The target is the bacterial large ribosomal subunit protein uL22.

Target sequence: MQAAAKLRFARISAQKGRLVADQIRGLPVEQALNILSFSNKKGADLMKKLLDSAIANAENNEGADIDELKVASVMVDEGPTMKRIRARAKGRAARILKRTSHFTVIVSDK

Starting antibody Fv, numbered sequentially along each chain: VH: QVQLVQSGAEVKKPGASVKVSCKASGYLFDYYPIHWVRQAPGQRPEWMGWIKPKNGETKYSQKFQDRVNLTRDTSASTVFMELINLRFEDTAIYYCIRGKSFNPWGQGTLVTVSS VL: EIVLTQSPLSLPVTLGQPASISCRSSQDLENKNGYIFLNWFQQRPGQSPRRLIYKASKRSSGVPDRFSGSGSGTDFTLRISRVEAEDIGVYYCMQNYEDPATFGQGTRLEIK

Computed backbone of the complex, before any changes:
């Protein structure tokens, strides 16, 4: 069986999100959770919450045992990029890009 | 190594209450429900309820719902089962158990109700 | 709630011979994904139960391969290919398809 969770419009670039995704893809969920819990990367907290949701979906909706769950898939897609104007003390204005991404986590016991 | 270590045996009088502790180690405590089951002498095990440590959510057997309370202390990785208004027929070994498919079991706590 | 009925309730066996224990459920234990929520436990004298088999046929880690589970629908079997002295105890089937989890009556395995 499979269970999924999605997080849209995460405030992290897809590039940074994929670094976190690569750390956990294919691993047993307990090992993945340990990696995310000790990671200093910004996206680790977001990914951990998403993985928690996928695990809860597997247990509650599909009757899965967490001991047998693996991170079957992690997908990170680019979301909208937001442009922001930031005032500077010496300059007039600076444009700052705020990238977003969409995370999908799929857990499976197969 | 996954372990569930329970508090020691108790002797109680009818009408009293008992609180059994179950300390978990060797795994991610928040991610597994803890079930409680009792086994009277010579009888099959009987399910009492479960608790989800992450949020404290509980579900109780209809037989026990008025007398059992499950709680947890997340910082100590410990779950507690309290059974009130004890009767002679509550004499049993009480087990805490990890997860949906019951692996592993704690070592058991004998509760004896006698006058 | 789901009723599990074991047979036999007492099973004397000769060392080295096979043993089979049956468990019948009052309802189908298979979910939409094809997983079967029937489990087998061994309780040696004076000990807490130990999970042998889960999902009807999967052996728990550390359980010898002489133990096997089979079955589907409402009829399930635990088999011990060659009984050893350490296998003495009571065997329970248990369903975790729905709450409350329920157990069979137990099968006491004894050496003749």
């Amino acid at each position: 069986m499979q269970a999924a969770a999605k997080l849209r419009f995460a405030r992290i670039s897809a590039q940074k999100g994929r670094l976190v995704a690569d750390q956990i893809r294919g691993l047993p969920v307990e090992q993945a959770l340990n990696i995310l819990s000790f990671s200093n990367k910004k996206g680790a907290d977001l990914m951990k919450k998403l993985l928690d949701s996928a695990i809860a979906n597997a247990e509650n909706n599909e009757g899965a045992d967490i001991d047998e769950l693996k991170v079957a898939s992690v997908m990170v897609d680019e979301g909208p990029t937001m442009k922001r104007i930031r005032a500077r003390a010496k300059g007039r204005a600076a444009r700052i890009l705020k990238r977003t991404s969409h995370f999908t986590v799929i857990v499976s016991d197969k | 190594q996954v372990q569930l270590v329970q508090s020691g045996a108790e002797v109680k009088k009818p009408g009293a209450s008992v609180k059994v502790s179950c300390k978990a180690s060797g795994y991610l405590f928040d991610y597994y429900p803890i079930h409680w089951v009792r086994q009277a002498p010579g009888q099959r095990p009987e399910w009492m309820g479960w608790i989800k440590p992450k949020n404290g959510e509980t579900k109780y057997s209809q037989k026990f719902q008025d007398r059992v309370n499950l709680t947890r202390d997340t910082s100590a990785s410990t779950v507690f089962m309290e059974l009130i208004n004890l009767r002679f027929e509550d004499t049993a070994i009480y087990y805490c158990i990890r997860g949906k498919s019951f692996n592993p079991w704690g070592q058991g706590t004998l509760v004896t109700v006698s006058s | 709630e789901i009723v599990l009925t074991q047979s036999p309730l007492s099973l004397p066996v000769t060392l080295g011979q096979p043993a089979s224990i049956s468990c019948r459920s009052s309802q189908d234990l298979e979910n939409k994904n094809g997983y079967i929520f029937l489990n087998w436990f061994q309780q040696r004298p004076g000990q807490s139960p130990r999970r042998l088999i889960y999902k009807a046929s999967k052996r728990s880690s550390g359980v010898p391969d002489r133990f096997s589970g089979s079955g589907s629908g409402t009829d399930f079997t635990l088999r011990i290919s060659r009984v050893e002295a350490e296998d003495i105890g009571v065997y329970y089937c248990m369903q975790n398809y729905e709450d409350p989890a329920t157990f069979g009556q137990g099968t006491r395995l004894e050496i003749k």

All structures and effects here come from computational prediction, and none has been measured.

## Variant 1

What does heavy Arg98Asn do in CDR-H3?

Result: It is expected to hurt, and the baseline stands. Arg98 forms a salt bridge with target Asp67, which the shorter, neutral asparagine cannot reproduce. The variant cannot be placed reliably on the target, so its contacts are unknown.

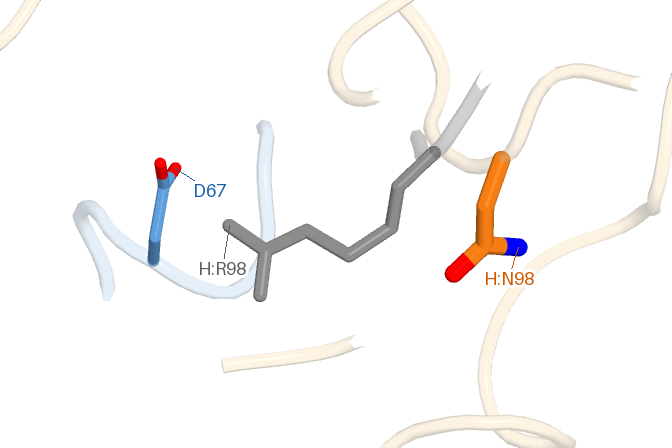
Heavy Arg98Asn beside target Asp67, with the old side chain in gray, the new one in orange and target residues in blue. The close-ups each come from a single predicted structure, whose polar contacts are dashed; the description keeps to bonds found in a majority of the models.

## Variant 2

How does heavy Pro33Ile in CDR-H1 fare?

Result: Predicted affinity rises, and this becomes the baseline. Proline only grazes target Glu59, and isoleucine makes no consistent target contact. Contacts do not explain the gain, which may arise within the antibody.

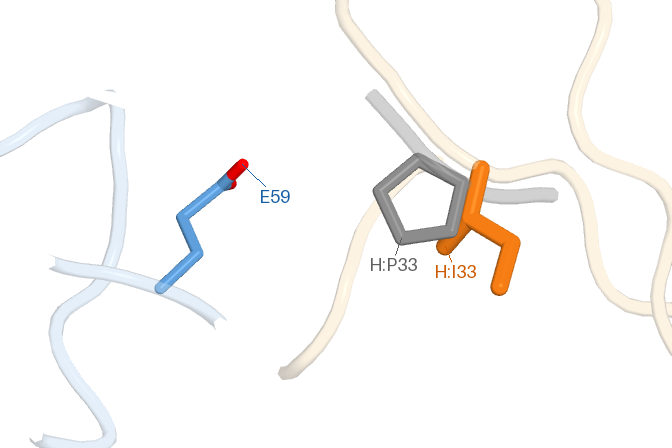
Heavy Pro33Ile with target Glu59.

## Variant 3

What follows from heavy Tyr32Leu, also in CDR-H1?

Result: It is predicted to impair binding severely and is dropped. Tyrosine lies against target Ile66 and Asp67 and hydrogen-bonds to Asp67, whereas leucine keeps only Ile66.

The antibody also shifts. Light Arg51 and Tyr54 engage target Asp65, but heavy Leu28 stops packing against target Glu30, and hydrogen bonds from heavy Ser101 to target Asp65 and light Asn31 to the target Glu62 backbone disappear. This partly acidic site may need a flat ring with a polar edge.

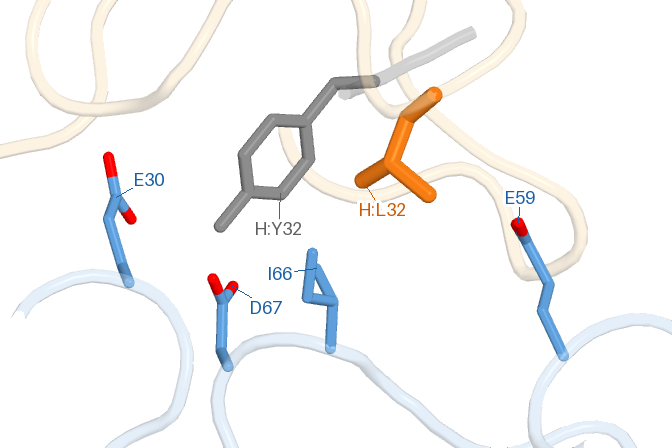
Heavy Tyr32Leu with target Glu30, Glu59, Ile66 and Asp67.

## Variant 4

What is the effect of heavy Arg98Thr?

Result: Predicted affinity falls sharply, so arginine stays. The salt bridge to target Asp67 is gone, and threonine finds no lasting partner. Heavy Leu28, heavy Ser101 and light Asn31 also lose hydrogen bonds, despite new contacts from heavy Tyr27 to target Asn34 and light Arg51 to target Asp65. Together with the asparagine variant, this suggests that Arg98's reach and charge anchor the interface.

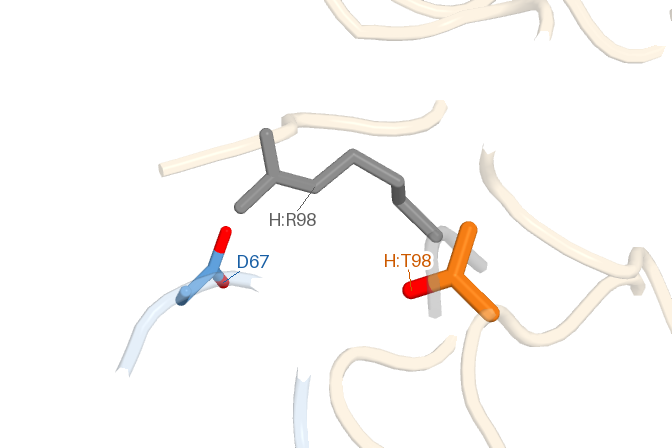
Heavy Arg98Thr with target Asp67.

## Variant 5

How does the complex respond to heavy Leu28Tyr in CDR-H1?

Result: The substitution is predicted to destabilize it and is not kept. Leucine rests on the target helix at Glu30 and Leu33. Tyrosine preserves the backbone hydrogen bond to Glu30 but packs against Leu33 and Asn34, while light Arg51 gains a salt bridge to target Asp65. The compact leucine probably fits this surface better.

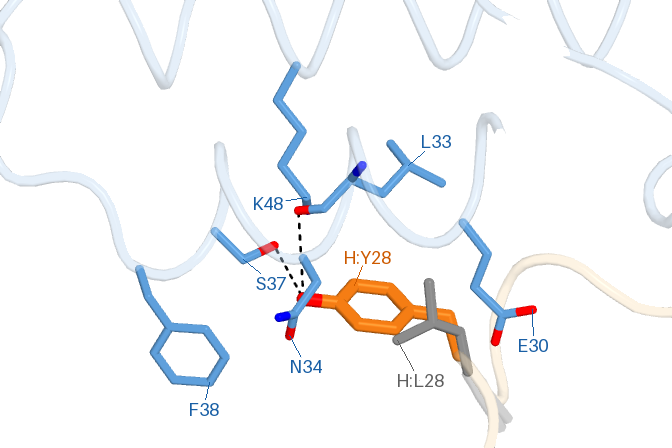
Heavy Leu28Tyr with target Glu30, Leu33, Asn34 and Ser37.

## Variant 6

What does light Asn96Tyr do in CDR-L3?

Result: It is expected to help and joins heavy Pro33Ile in the baseline. Neither side chain touches the target consistently. The ring might support neighbouring loops, but the contacts offer no explanation.

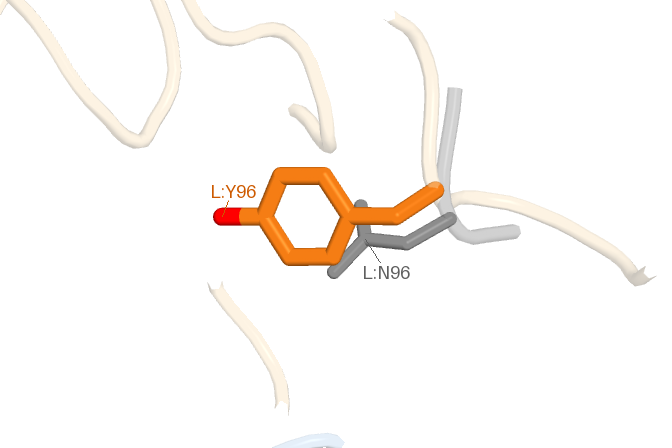
Light Asn96Tyr, with no target residue near enough to be drawn.

## Variant 7

What happens with light Tyr35Leu in CDR-L1?

Result: Predicted affinity falls, and tyrosine is retained. Its ring lies against target Met1 and Gly63, and it hydrogen-bonds to Asp109. Leucine reaches only Gly63. Nearby, light Lys32 loses its salt bridge to target Glu62 and its hydrogen bond to the Asn61 backbone. Spanning these target loops seems to take tyrosine's length and hydroxyl.

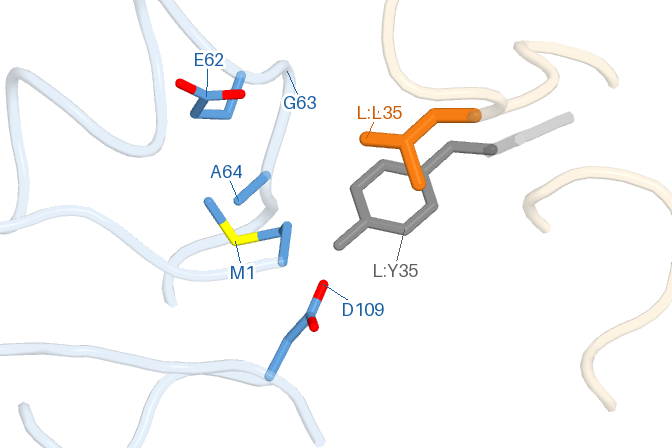
Light Tyr35Leu with target Met1, Gly63 and Asp109.

## Variant 8

How does heavy Leu28Lys compare with the baseline?

Result: It is expected to hurt considerably and is discarded. Lysine keeps the backbone hydrogen bond to target Glu30 and the packing against Glu30 and Leu33, but forms no salt bridge. Elsewhere, heavy Tyr31 leaves target Ile66, and light Lys32 no longer pairs with target Glu62. The local contacts do not account for so large a loss, though a charged side chain may sit poorly beside the hydrophobic Leu33.

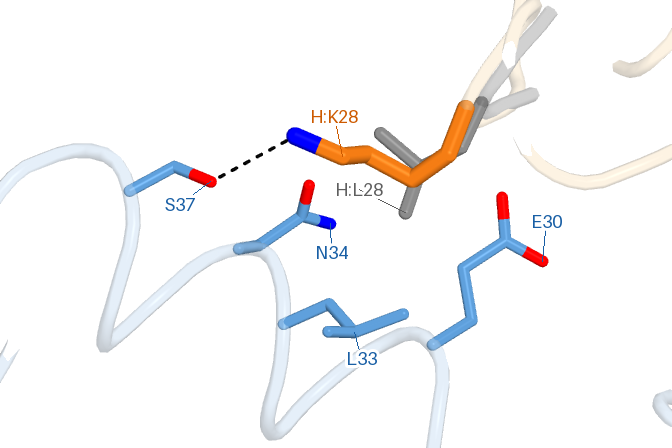
Heavy Leu28Lys with target Glu30, Leu33, Asn34 and Ser37.

## Variant 9

What comes of heavy Tyr27Phe in CDR-H1?

Result: Predicted binding is essentially unchanged, and the baseline keeps tyrosine. Either ring merely brushes target Glu30, so the hydroxyl appears dispensable.

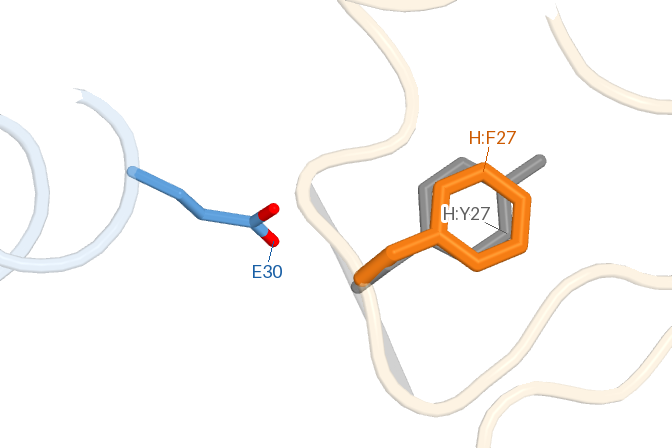
Heavy Tyr27Phe with target Glu30.

## Variant 10

And light Tyr54Phe, in the framework?

Result: Predicted affinity holds about level, and the substitution is not adopted. Phenylalanine gives up the hydrogen bond to target Glu68 but still packs against it. The bond may matter little because light Lys55 and Lys58 already pair with that carboxylate.

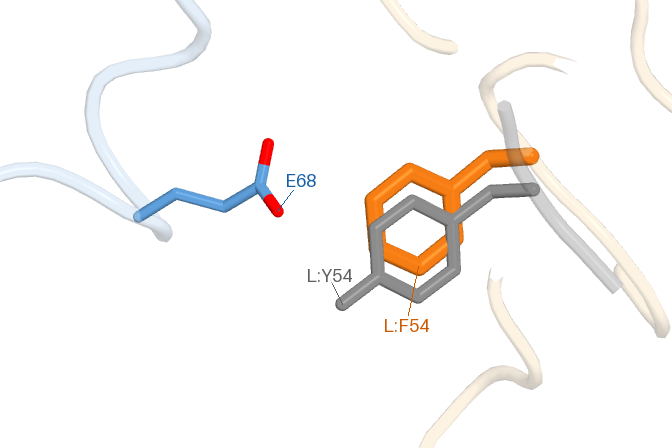
Light Tyr54Phe with target Glu68.

## Variant 11

What does heavy Tyr27Leu do?

Result: It is predicted to destabilize the complex greatly, so the baseline stands. Leucine packs against target Asn34 in place of tyrosine's faint contact with Glu30. Heavy Leu28 and Tyr32 both lose hydrogen bonds to target Glu30, and light Lys32 loses its bond to the target Asn61 backbone. Since phenylalanine is tolerated, the aromatic ring may hold CDR-H1 in shape.

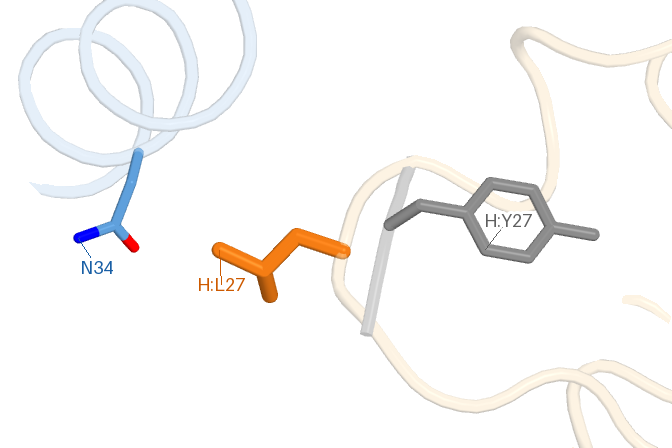
Heavy Tyr27Leu with target Asn34, the old binder superimposed on the new pose.

## Variant 12

How does heavy Tyr32His fare?

Result: It is predicted to improve binding and enters the baseline. In the preceding baseline, tyrosine hydrogen-bonds to target Glu30 and Asp67 and packs against Ile66 and Asp67. Histidine keeps the Glu30 bond and Ile66 packing but releases Asp67. Heavy Lys100 now meets target Gly63, and light Lys55 forms a salt bridge with target Asp109.

Leucine also releases Asp67, so that loss cannot explain their opposite outcomes. A smaller ring that still hydrogen-bonds may let the other loops settle closer.

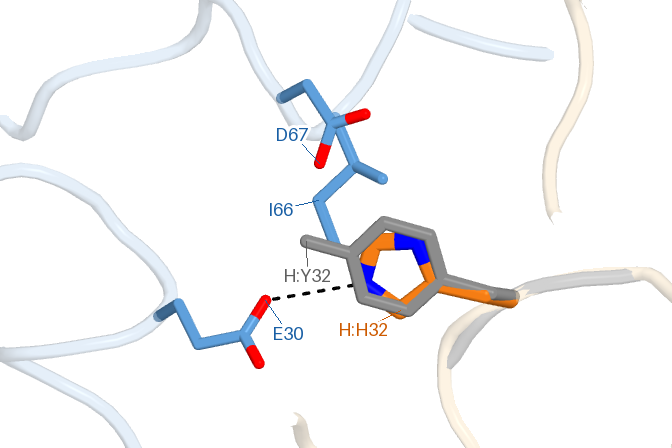
Heavy Tyr32His with target Glu30, Ile66 and Asp67.

## Variant 13

What does heavy Leu28Tyr do on this baseline?

Result: Again it is expected to hurt, and leucine stays. This time tyrosine preserves leucine's contacts with target Glu30 and Leu33, adds packing against Asn34, and hydrogen-bonds to Asn34 and Ser37. The contacts do not explain the loss, a reminder that extra interactions need not mean a better fit.

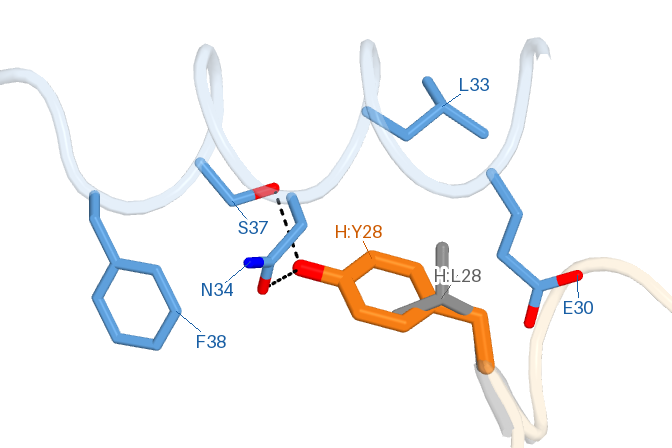
Heavy Leu28Tyr with target Glu30, Leu33, Asn34 and Ser37.

## Variant 14

What follows from heavy Lys100Arg in CDR-H3?

Result: No real change in binding is predicted, so lysine remains. Lysine lies along the target loop at Gly63, Ala64 and Asp65. Arginine packs only against Gly63 but hydrogen-bonds to the Glu59 and Ala64 backbones, apparently an even trade.

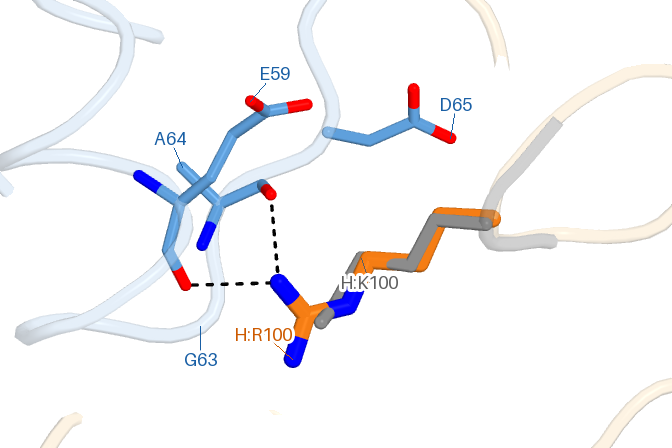
Heavy Lys100Arg with target Glu59, Gly63, Ala64 and Asp65.

## Variant 15

How does light Lys58Arg in CDR-L2 compare?

Result: It leaves predicted affinity much the same and is not carried forward. Both side chains form a salt bridge with target Glu68, so either positive group seems to serve. A new hydrogen bond from heavy Lys100 to the target Glu59 backbone brings no evident benefit.

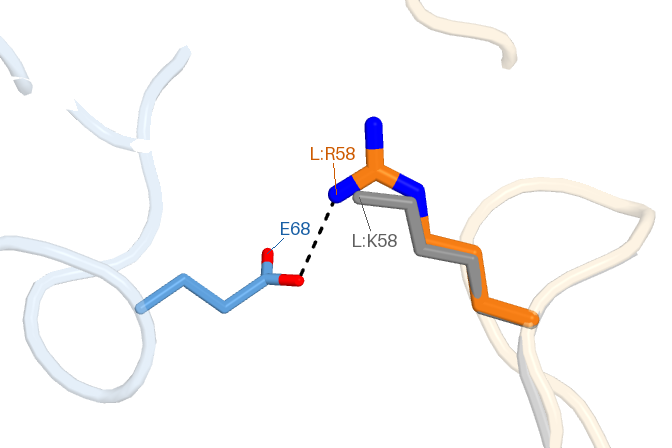
Light Lys58Arg with target Glu68.

## Variant 16

What is the effect of heavy Tyr27Asp?

Result: It is predicted to impair binding and is dropped. Tyrosine's slight touch on target Glu30 gives way to no sustained contact. Heavy Leu28 loses its backbone hydrogen bond to Glu30, and heavy His32 comes away from target Ile66. As with leucine, removing the ring probably unsettles CDR-H1.

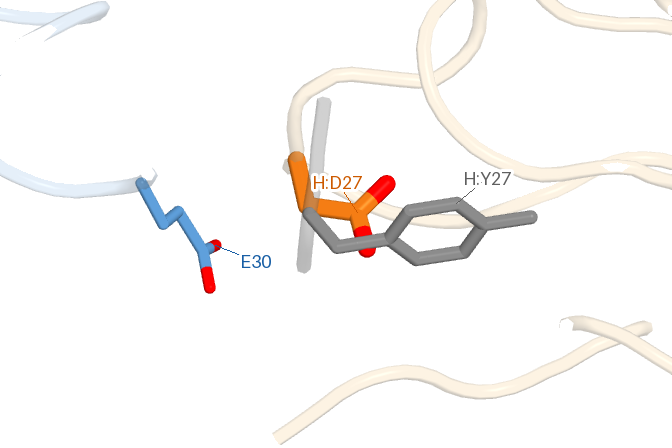
Heavy Tyr27Asp with target Glu30.

## The resulting design

The best design is variant 12, carrying heavy Tyr32His/Pro33Ile and light Asn96Tyr. It is predicted to bind far better than the starting antibody, with a confidently modelled interface.

Final sequence: VH: QVQLVQSGAEVKKPGASVKVSCKASGYLFDYHIIHWVRQAPGQRPEWMGWIKPKNGETKYSQKFQDRVNLTRDTSASTVFMELINLRFEDTAIYYCIRGKSFNPWGQGTLVTVSS VL: EIVLTQSPLSLPVTLGQPASISCRSSQDLENKNGYIFLNWFQQRPGQSPRRLIYKASKRSSGVPDRFSGSGSGTDFTLRISRVEAEDIGVYYCMQYYEDPATFGQGTRLEIK

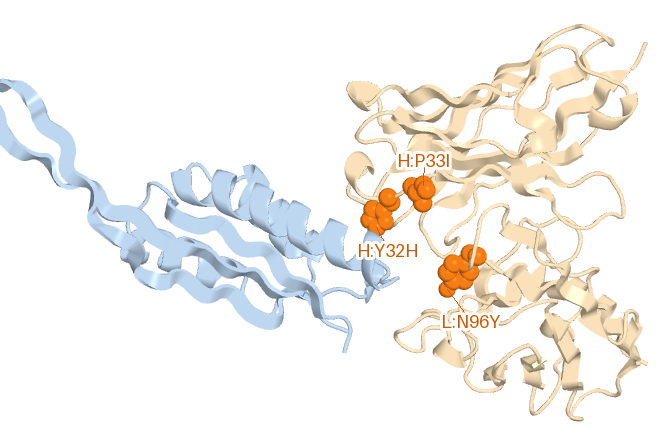
The final complex, with the target in pale blue, the binder in pale orange and side chains that differ from the start as orange spheres.

## What this target wants

The predictions favor positive charges and hydrogen-bond donors facing the target's acidic surface. Heavy 98 needs arginine for target Asp67, while lysine or arginine serves at heavy 100 and light 58. Heavy Lys54 pairs with target Asp52, light Lys32 with Glu62, and light Lys55 with Glu68 and Asp109, although these positions are untested.

For packing, they favor leucine at heavy 28 against target Leu33, and a polar ring, best histidine, at heavy 32 between target Glu30 and Ile66. Light 35 prefers tyrosine to reach target Met1 and Asp109. Tyrosine or phenylalanine suits both light 54 and heavy 27. Heavy Ile33 and light Tyr96 are favored despite making no consistent target contact.

The predictions argue against short neutral side chains at heavy 98, tyrosine or lysine at heavy 28, aspartate at heavy 27, and leucine in place of the rings at heavy 27, heavy 32 and light 35.